Fitting a nanobody to the GldM C-terminal domain

A binder that settles on exposed β-strands has to cover greasy side chains while satisfying the polar groups interspersed among them. That was the problem at this site on the gliding motility-associated protein GldM C-terminal domain-containing protein from Flavobacterium, where isoleucines and phenylalanines lay among glutamines and asparagines, with acidic residues at the edges. All structures here were modelled, and every effect on binding should be read as a prediction drawn from them.

The target sequence: MKRILYIFLCLPLLHFSQKKDCIYDFEEKTDSTYIKATNGKLMYEKVFGNSKEFIQFKLINNNGIPTLEFQQIQKSQDFIPVRCFNNKSKVILQLEDGKIISLISAVEDVCSNLTYIDSEKSNIRILNAYFLFTKTNYESLKKSRITVMRVHYAGESKDYIISDELQSEILNERVKPSLYFIENLECIE

The starting nanobody, 124 residues long: QVQLQESGGGLVQAGGSLRLSCAASGRTGTLFAMGWFRQAPGKEREFVAAVILSVGIAYYADSVKGRFTISRDNAKNTVFLQMNSLKPEDTAVYYCAGRVIPDPLRSVEDADYWGKGTQVTVSS

In silico complex, binder last:
Amino acid sequence: MKRILYIFLCLPLLHFSQKKDCIYDFEEKTDSTYIKATNGKLMYEKVFGNSKEFIQFKLINNNGIPTLEFQQIQKSQDFIPVRCFNNKSKVILQLEDGKIISLISAVEDVCSNLTYIDSEKSNIRILNAYFLFTKTNYESLKKSRITVMRVHYAGESKDYIISDELQSEILNERVKPSLYFIENLECIE
Amino acid sequence: QVQLQESGGGLVQAGGSLRLSCAASGRTGTLFAMGWFRQAPGKEREFVAAVILSVGIAYYADSVKGRFTISRDNAKNTVFLQMNSLKPEDTAVYYCAGRVIPDPLRSVEDADYWGKGTQVTVSS
């Protein structure tokens, strides 16, 4: 009886993430310091009447600590209520695969400033803050699209639908916010 | 440390156009806003135009609104000032300015970085 030897060709699972050319706002490497920050990417845009709201992400590696920079910009001819983050604030991400990922505030107390631009007859509020990844959450974000972002501000929570494709009316660009971490987390490694 | 370098200044007849450029180098990703100020002889430096780099929100001094357009190319860390319908009162040294703090750039005190300036002269 001749036994036929089955040769199993293990196809290597080539997890070549085709590395996108990363664009950095800032990169510094010395013997004792390693910091890099990606360029900003639009995650959310809402235009309603004379009011506009933008949320942008940047990724930072600060000496091995991966960090999300969250920037919210609001413009309106009407009054814009203050928003704040505190040390209990979170960015909560619902992934397409059903996982829910929390990023924790790295700031104590930060509130949006109100600036009036007389020539535009408009108010602008800017809220800028930082959030930390955990190691387990970091890897999950590389594998699945974002569907919803819930932001726990000081005193309120808001949900933001994260689109697969966003055509910015103001920036005249097209972005894919749901793919943000899949495409960009490798840039801070 | 950010360095700002202006270019595109010169002499132009009234009614003409010029395009100024400001290239940023160094820690350019720390910039929240960039803009233009100008200083005529014997006058204080005054705001002309600025843009919030992340979202492209532009704003202008009343004296230039409708004639000047600020724009940005973030891939090249550059902002531009398209100056149309130029008047003799637009004659000044034009300075590029940058702001790091995430607030709008509106006054001289808001700027963290300055360029060396480029002369614009508008003749009758």
């Amino acid at each position: 009886m001749k036994r036929i030897l089955y040769i199993f060709l293990c196809l290597p699972l080539l997890h070549f993430s085709q590395k996108k050319d990363c664009i950095y706002d800032f990169e510094e490497k010395t013997d004792s310091t390693y910091i890099k920050a990606t360029n900003g990417k639009l995650m959310y845009e809402k235009v309603f009447g004379n009011s506009k709201e933008f949320i942008q992400f940047k990724l930072i590696n600060n000496n091995g600590i991966p960090t999300l920079e969250f920037q919210q910009i609001q413009k309106s001819q009407d009054f814009i209520p203050v928003r704040c983050f505190n040390n209990k604030s979170k960015v909560i991400l619902q992934l397409e695969d059903g996982k829910i990922i929390s990023l924790i505030s790295a700031v104590e107390d930060v509130c949006s400033n109100l600036t009036y631009i007389d020539s535009e007859k408009s108010n602008i509020r800017i809220l800028n803050a930082y959030f930390l990844f955990t190691k387990t959450n970091y890897e999950s974000l590389k594998k699945s699209r974002i569907t919803v972002m819930r932001v726990h501000y000081a005193g309120e929570s808001k949900d933001y639908i994260i689109s697969d494709e966003l055509q910015s009316e103001i920036l005249n660009e097209r972005v894919k916010p749901s793919l943000y971490f899949i495409e960009n987390l490798e840039c801070i490694e | 440390q950010v360095q700002l370098q202006e270019s595109g200044g010169g002499l132009v007849q009234a009614g003409g156009s010029l395009r100024l450029s400001c290239a940023a180098s160094g820690r350019t990703g720390t910039l929240f806003a960039m803009g233009w100020f100008r200083q005529a002889p014997g006058k204080e430096r005054e705001f002309v135009a600025a843009v919030i780099l992340s979202v492209g929100i532009a704003y202008y001094a009343d004296s230039v609104k409708g004639r000047f357009t600020i724009s940005r190319d973030n891939a090249k860390n550059t902002v531009f000032l398209q100056m149309n319908s130029l008047k003799p009162e637009d004659t000044a040294v034009y300075y590029c300015a940058g702001r790091v703090i995430p607030d709008p750039l509106r006054s001289v005190e808001d700027a963290d970085y300055w360029g060396k300036g480029t002369q614009v002269t508008v003749s009758s």

Residues are numbered sequentially along each chain, without an antibody numbering scheme. In the starting model, CDR1 reached the target's Asp25, Phe26 and Glu28, CDR2 lay over its Phe54, Gln56 and Ile73, and CDR3 crossed the strands bearing Thr115 and Ile126. The neighbouring framework met a short target helix, Asp118 to Glu120. Each variant was made from, and compared with, the best design up to that point, called the parent.

Asp103→Asn, in CDR3, was predicted to impair binding. The amide still hydrogen-bonded to the target's Asn113, as the carboxylate had, while the binder's Phe32 lost contact with target Gln71. A charged acceptor may make the better partner for Asn113, although the contacts did not establish this.

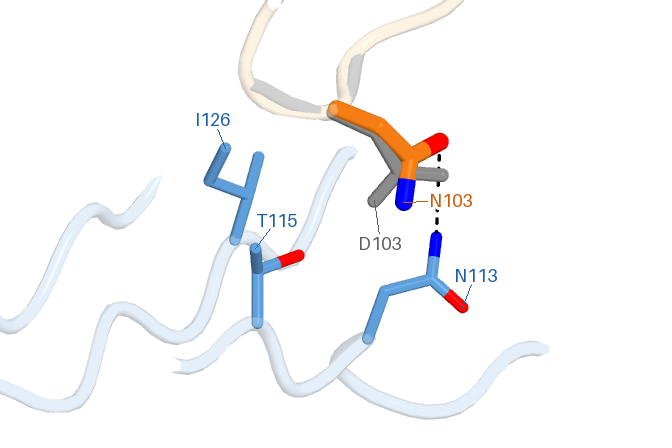
Asp103→Asn beside target Asn113, Thr115 and Ile126, with the old side chain gray, the new one orange and target residues blue. Only one of the repeated predictions is pictured each time, with dashes for its possible hydrogen bonds; a bond that most other predictions lack is treated as absent in the text.

With Arg106→Tyr, also in CDR3, the predicted effect was positive. Arginine had lain against the target's Thr115 and Ile117 and hydrogen-bonded to the backbone of Tyr116. Tyrosine kept the Ile117 contact and bonded to the backbone of Asp118 instead. An aromatic ring plausibly covers an exposed isoleucine better than a flexible, charged chain does. This variant became the parent.

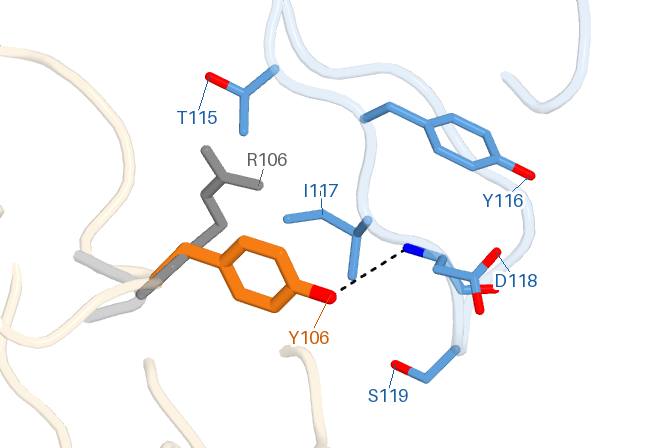
Arg106→Tyr alongside the target segment from Thr115 to Ser119.

Phe32→Met/Tyr59→Ala sharply reduced predicted binding, and the nanobody could no longer be placed reliably. In the parent, Phe32 of CDR1 rested on the target's Gln71, Ile73 and Ile126, while Tyr59 of CDR2 covered its Ile117, Glu120 and Ile124. Removing both rings probably cost much hydrophobic burial, but their separate shares were unknown.

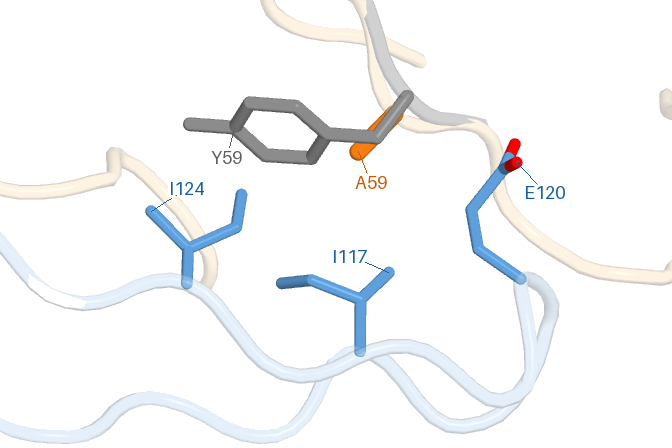
Tyr59→Ala near target Ile117, Glu120 and Ile124, with the variant laid onto the parent's pose.

Predicted binding was essentially unchanged by Phe32→Tyr/Asp103→Glu, so the parent stayed. Tyr32 traded the phenylalanine's nonpolar contacts for a hydrogen bond to target Tyr130, and Glu103 held target Asn113 as aspartate had. Elsewhere, the binder's Ile52 gained contact with target Ile126 and its Val55 left target Phe54. The two replacements may each have been tolerated, or may have offset one another.

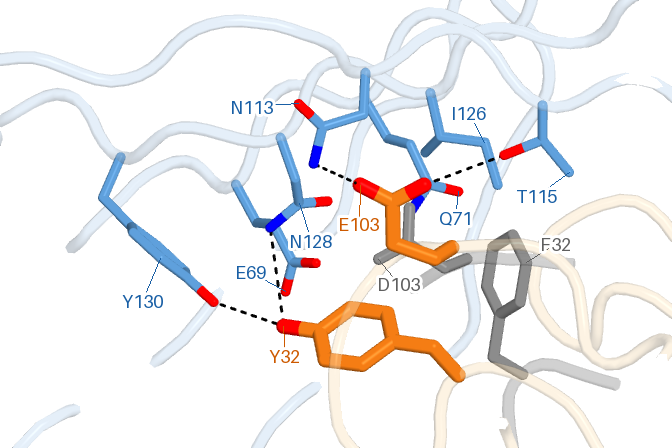
Phe32→Tyr/Asp103→Glu among target residues including Gln71, Asn113, Ile126 and Tyr130.

Ser54→Ala, in CDR2, underperformed badly in silico and left no dependable model of the complex. The serine had engaged the target's Gln56 through both backbone and side chain. Since alanine lacks only the hydroxyl, the side-chain hydrogen bond appeared to be an important anchor.

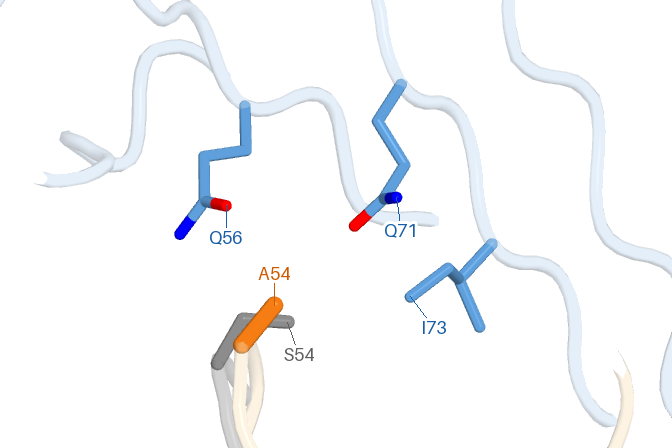
Ser54→Ala near target Gln56, Gln71 and Ile73.

Ile52→Trp likewise had a strongly negative predicted effect, with the binding mode left uncertain. This CDR2 isoleucine had sat against the target's Ile73, and an indole was probably too large for the space between the loop and the strand.

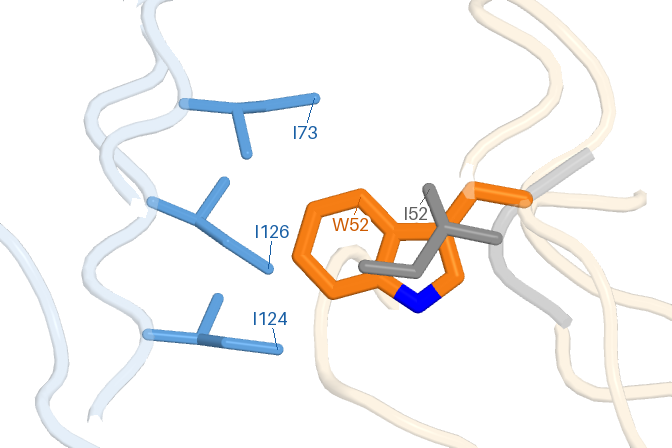
Ile52→Trp facing target Ile73, Ile124 and Ile126.

Predicted binding fell with Ser54→Arg, though less steeply than with alanine. Arginine kept a side-chain hydrogen bond to target Gln56 and formed a salt bridge to target Glu173, and the binder's Lys65 paired with target Asp118. However, the backbone bond to Gln56 disappeared, and the binder's Ile57, Tyr59 and Tyr60 lost their respective contacts with target Phe54, Glu120 and Ser119. The long side chain seemed to preserve the polar link at the expense of the surrounding fit.

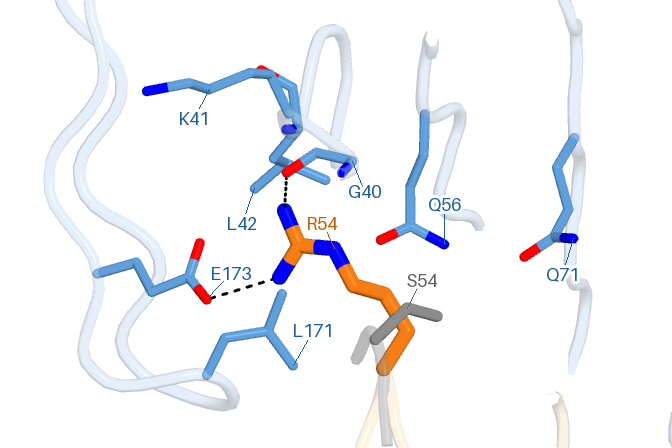
Ser54→Arg with target residues including Gln56, Gln71, Leu171 and Glu173.

Phe32→Tyr/Val55→Tyr was predicted to impair binding severely, and no trustworthy pose emerged. Val55, in CDR2, had nestled against the target's Phe54 and Ile73, the latter also touched by binder Phe32. Because Tyr32 had appeared in a neutral variant, crowding at position 55 was the likelier cause, but that replacement was not tested alone.

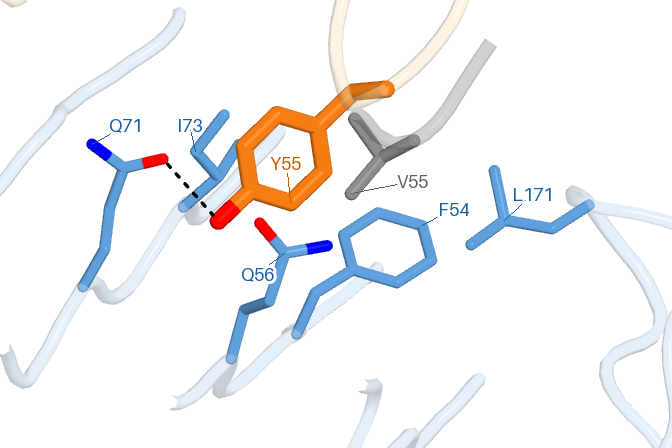
Val55→Tyr among target Phe54, Gln56, Gln71, Ile73 and Leu171.

In CDR3, Pro102→Gly/Pro104→Phe caused a large predicted loss and left the nanobody's position unresolved. Pro102 had touched the target's Asn128, and Pro104 its Thr115, Ile124 and Ile126. Losing both prolines could have loosened the loop, and the phenyl ring also demanded more room. This pair alone could not distinguish those explanations.

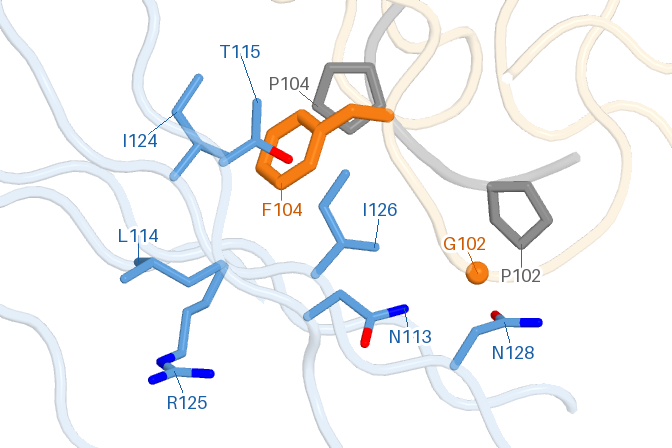
Pro102→Gly/Pro104→Phe over target residues including Thr115, Ile124, Ile126 and Asn128.

Arg27→Pro/Tyr59→Lys fell far below the parent in silico, again without a credible docking geometry. Arg27 of CDR1 had lain along the target's Phe26, and proline would both shorten that reach and constrain the backbone. Lysine, for its part, replaced the ring covering target Ile117 and Ile124 with a charged chain. Both variants lacking Tyr59 had now fared poorly, although each carried a second replacement.

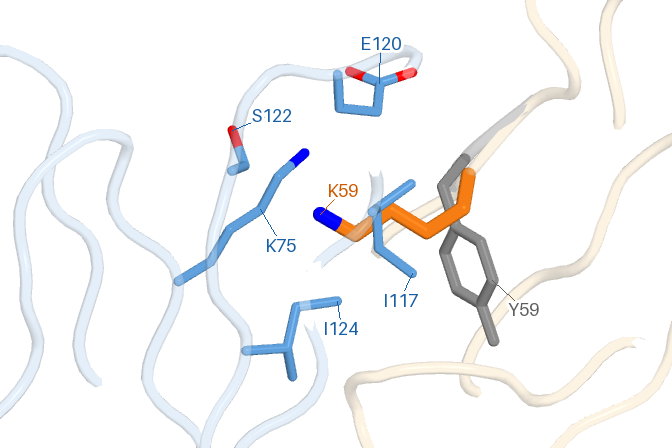
Tyr59→Lys near target Lys75, Ile117, Glu120 and Ile124, with the variant laid onto the parent's pose.

Pro104→Phe on its own greatly reduced predicted binding. The ring touched the same target residues as proline, Thr115, Ile124 and Ile126, but the rest of the interface shifted. The binder's Ile57 moved from target Phe54 to Ile124, Tyr59 left target Glu120, and Tyr60 lost its backbone bond to target Ser119, which Lys65 now touched. The bulky ring probably acted as a wedge, and it could have accounted for much of the loss seen alongside Pro102→Gly.

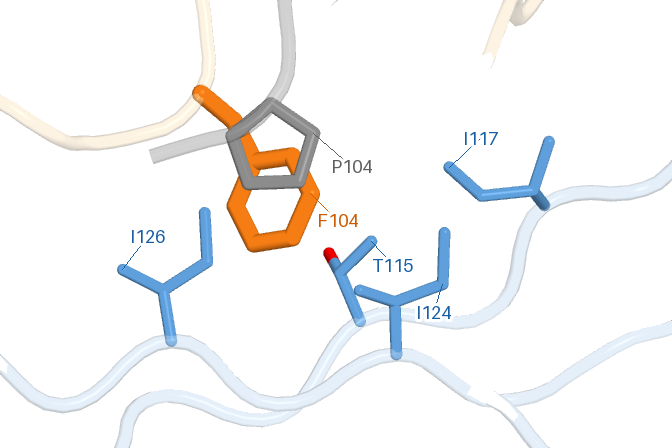
Pro104→Phe against target Thr115, Ile117, Ile124 and Ile126.

Gly56→Leu, in CDR2, was predicted to improve binding. Glycine had only grazed Leu171 in a target loop, whereas leucine made a proper nonpolar contact with it. The added bulk apparently filled vacant space without displacing its neighbours. Leu56 joined Tyr106 in the new parent.

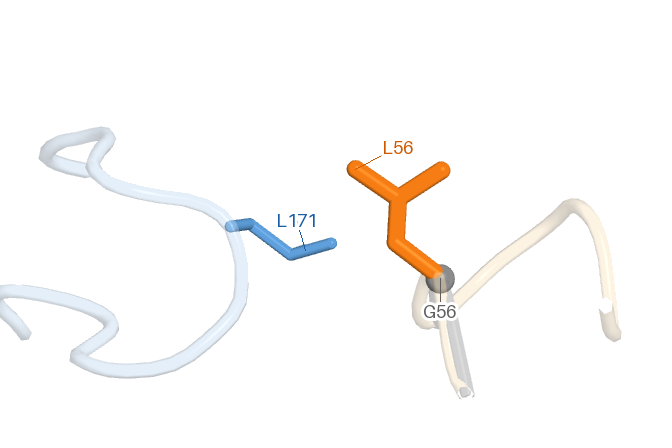
Gly56→Leu next to target Leu171.

The reversion Tyr106→Arg underperformed this parent in silico. Arginine recovered its contact with target Thr115 and its bond to the Tyr116 backbone, giving up the bond to the Asp118 backbone. Tyrosine was thus preferred with either glycine or leucine at binder position 56, and it was retained.

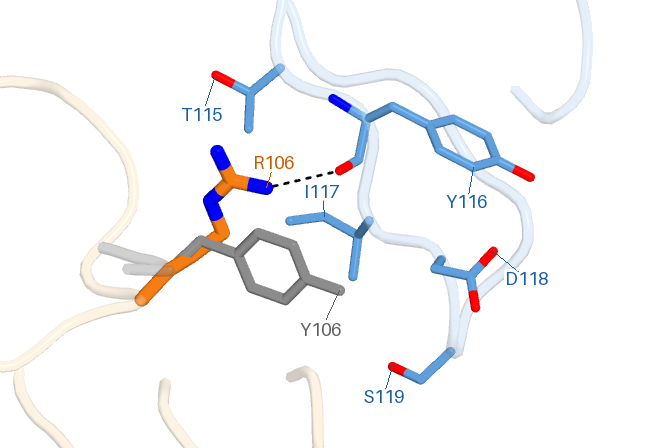
Tyr106→Arg beside target Thr115, Tyr116, Ile117, Asp118 and Ser119.

For Gly29→Ala, in CDR1, the predicted effect was negative. Glycine had lain at the fringe of the target's Asp25 and Lys58, and alanine merely brushed its Phe26. Such faint contacts explained little, and the loop may simply have needed glycine's conformational freedom.

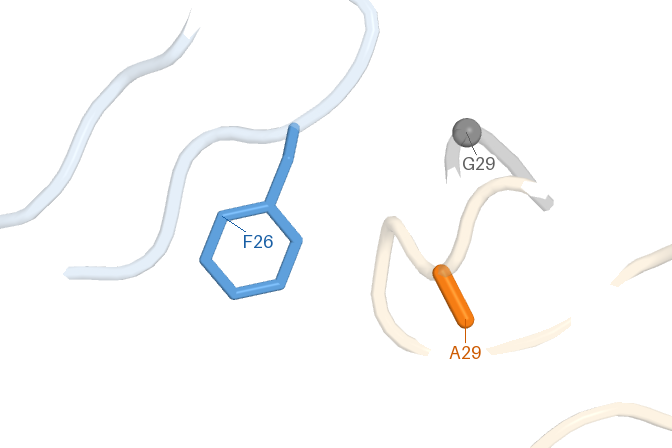
Gly29→Ala near target Phe26, with the parent laid onto the variant's pose.

Ala58→Thr/Pro104→Thr outperformed the parent in silico. In CDR2, where alanine had made only glancing contact, Thr58 formed a backbone hydrogen bond to target Lys75. In CDR3, Thr104 gave up target Ile126 but stayed against Ile124 and Thr115, adding a hydrogen bond to the latter. Threonine is compact like proline yet carries a hydroxyl, which would suit this mixed surface. The binder's Ile52 and Tyr106 gained contact with target Ile73 and Thr115, respectively. At the target helix, binder Asp62 escaped the like charge of Asp118, Tyr59 left Glu120, and Lys65 exchanged its Glu120 salt bridge for simple contact. Neither threonine could be credited separately, and both passed into the new parent.

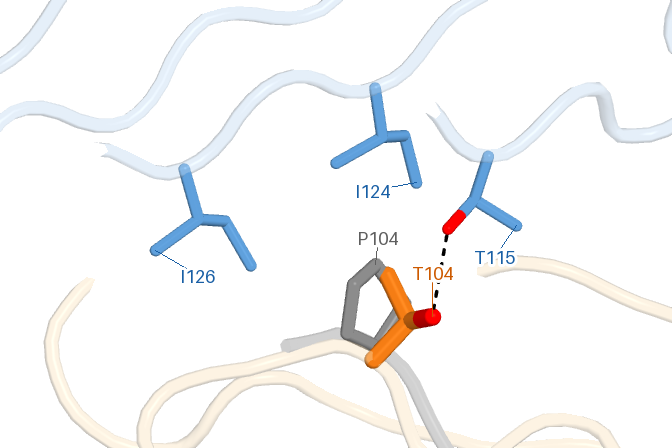
Pro104→Thr with target Thr115, Ile124 and Ile126.

Predicted binding dropped steeply with Arg27→Lys/Ile57→Tyr. Lys27 reproduced arginine's contact with target Phe26 and its salt bridge to Glu28. Tyr57, in CDR2, stayed against target Lys75 but abandoned Phe54 for Ile124. The binder also lost the Ile52 contact with target Ile73 and the hydrogen bonds from Ser54 to target Gln56 and Thr58 to target Lys75, although Lys65 regained its salt bridge. The damage clustered in CDR2, which suggested the tyrosine as its source without isolating it.

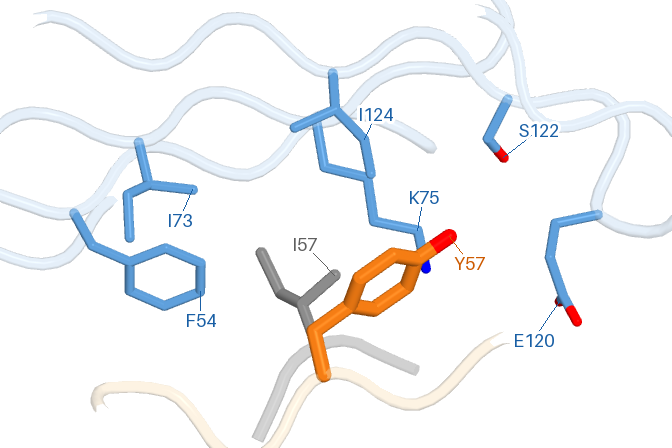
Ile57→Tyr among target residues including Phe54, Ile73, Lys75 and Ile124.

Gly29→Ser/Thr30→Asn, in CDR1, was predicted to impair binding. Serine drew closer to target Asp25 than glycine had and hydrogen-bonded to its backbone, while Asn30 touched target Phe26 as threonine had. Yet the salt bridge from binder Arg27 to target Glu28 was lost. Taken with the alanine result, this hinted that a side chain at position 29 distorts the loop, though Asn30 may have contributed.

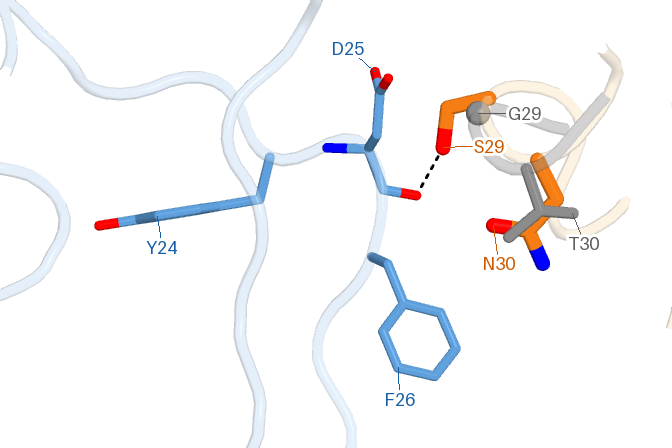
Gly29→Ser/Thr30→Asn beside target Tyr24, Asp25 and Phe26.

Arg27→Asp reduced predicted binding. Arginine had both lain along target Phe26 and paired with Glu28, whereas aspartate kept no persistent contact. A short acidic side chain offers little surface to the ring and would be expected to repel the glutamate.

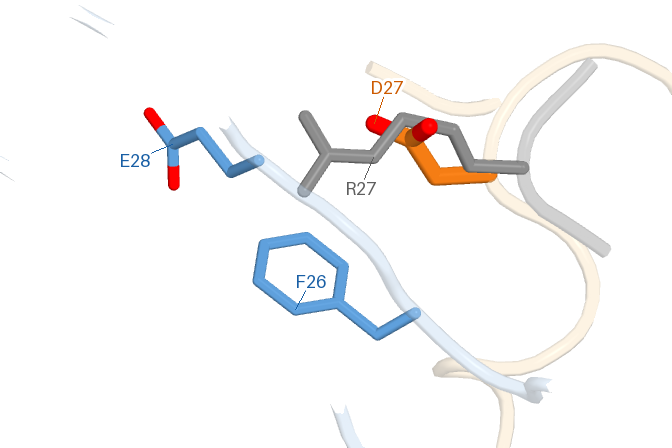
Arg27→Asp near target Phe26 and Glu28.

The best design overall therefore carried Gly56→Leu/Ala58→Thr/Pro104→Thr/Arg106→Tyr. It far outperformed the starting nanobody in silico, and its interface was modelled with confidence.

Its sequence: QVQLQESGGGLVQAGGSLRLSCAASGRTGTLFAMGWFRQAPGKEREFVAAVILSVLITYYADSVKGRFTISRDNAKNTVFLQMNSLKPEDTAVYYCAGRVIPDTLYSVEDADYWGKGTQVTVSS

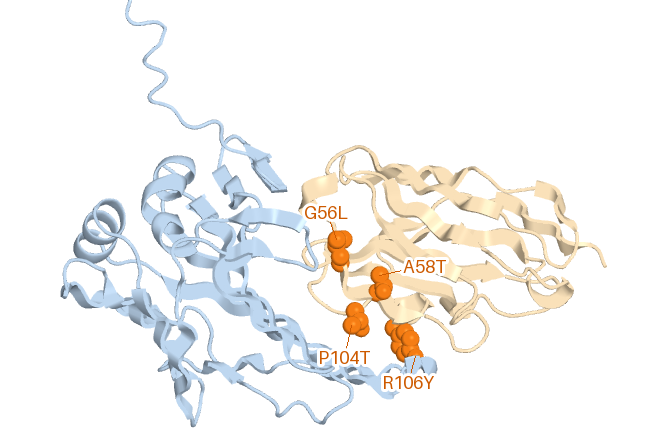
The final complex, with the target pale blue, the binder pale orange and side chains that differ from the start as orange spheres.

For this target, the predictions favored a close-fitting CDR2. Binder Ile52, Val55 and Ile57 supplied branched aliphatic cover for the target's Phe54 and Ile73, a small hydrogen-bonding Ser54 met its Gln56, and Leu56 reached its Leu171. Aromatic rings were favored at binder position 106, over target Ile117, and on less direct evidence at 32 and 59, over the target's Ile73, Ile126, Ile117 and Ile124. Position 104 suited a compact residue, with threonines there and at 58 favored as a pair. An acid at 103 was preferred opposite target Asn113, as were glycine at 29 and a long basic side chain at 27, facing target Phe26 and Glu28.

The predictions argued against large rings at binder positions 52 and 104, and probably 55 and 57, as well as against removing the hydroxyl at 54 or placing an acid at 27. New salt bridges and hydrogen bonds did not rescue variants that lost established contacts, so the modelled advantage lay with additions that left the existing fit largely intact.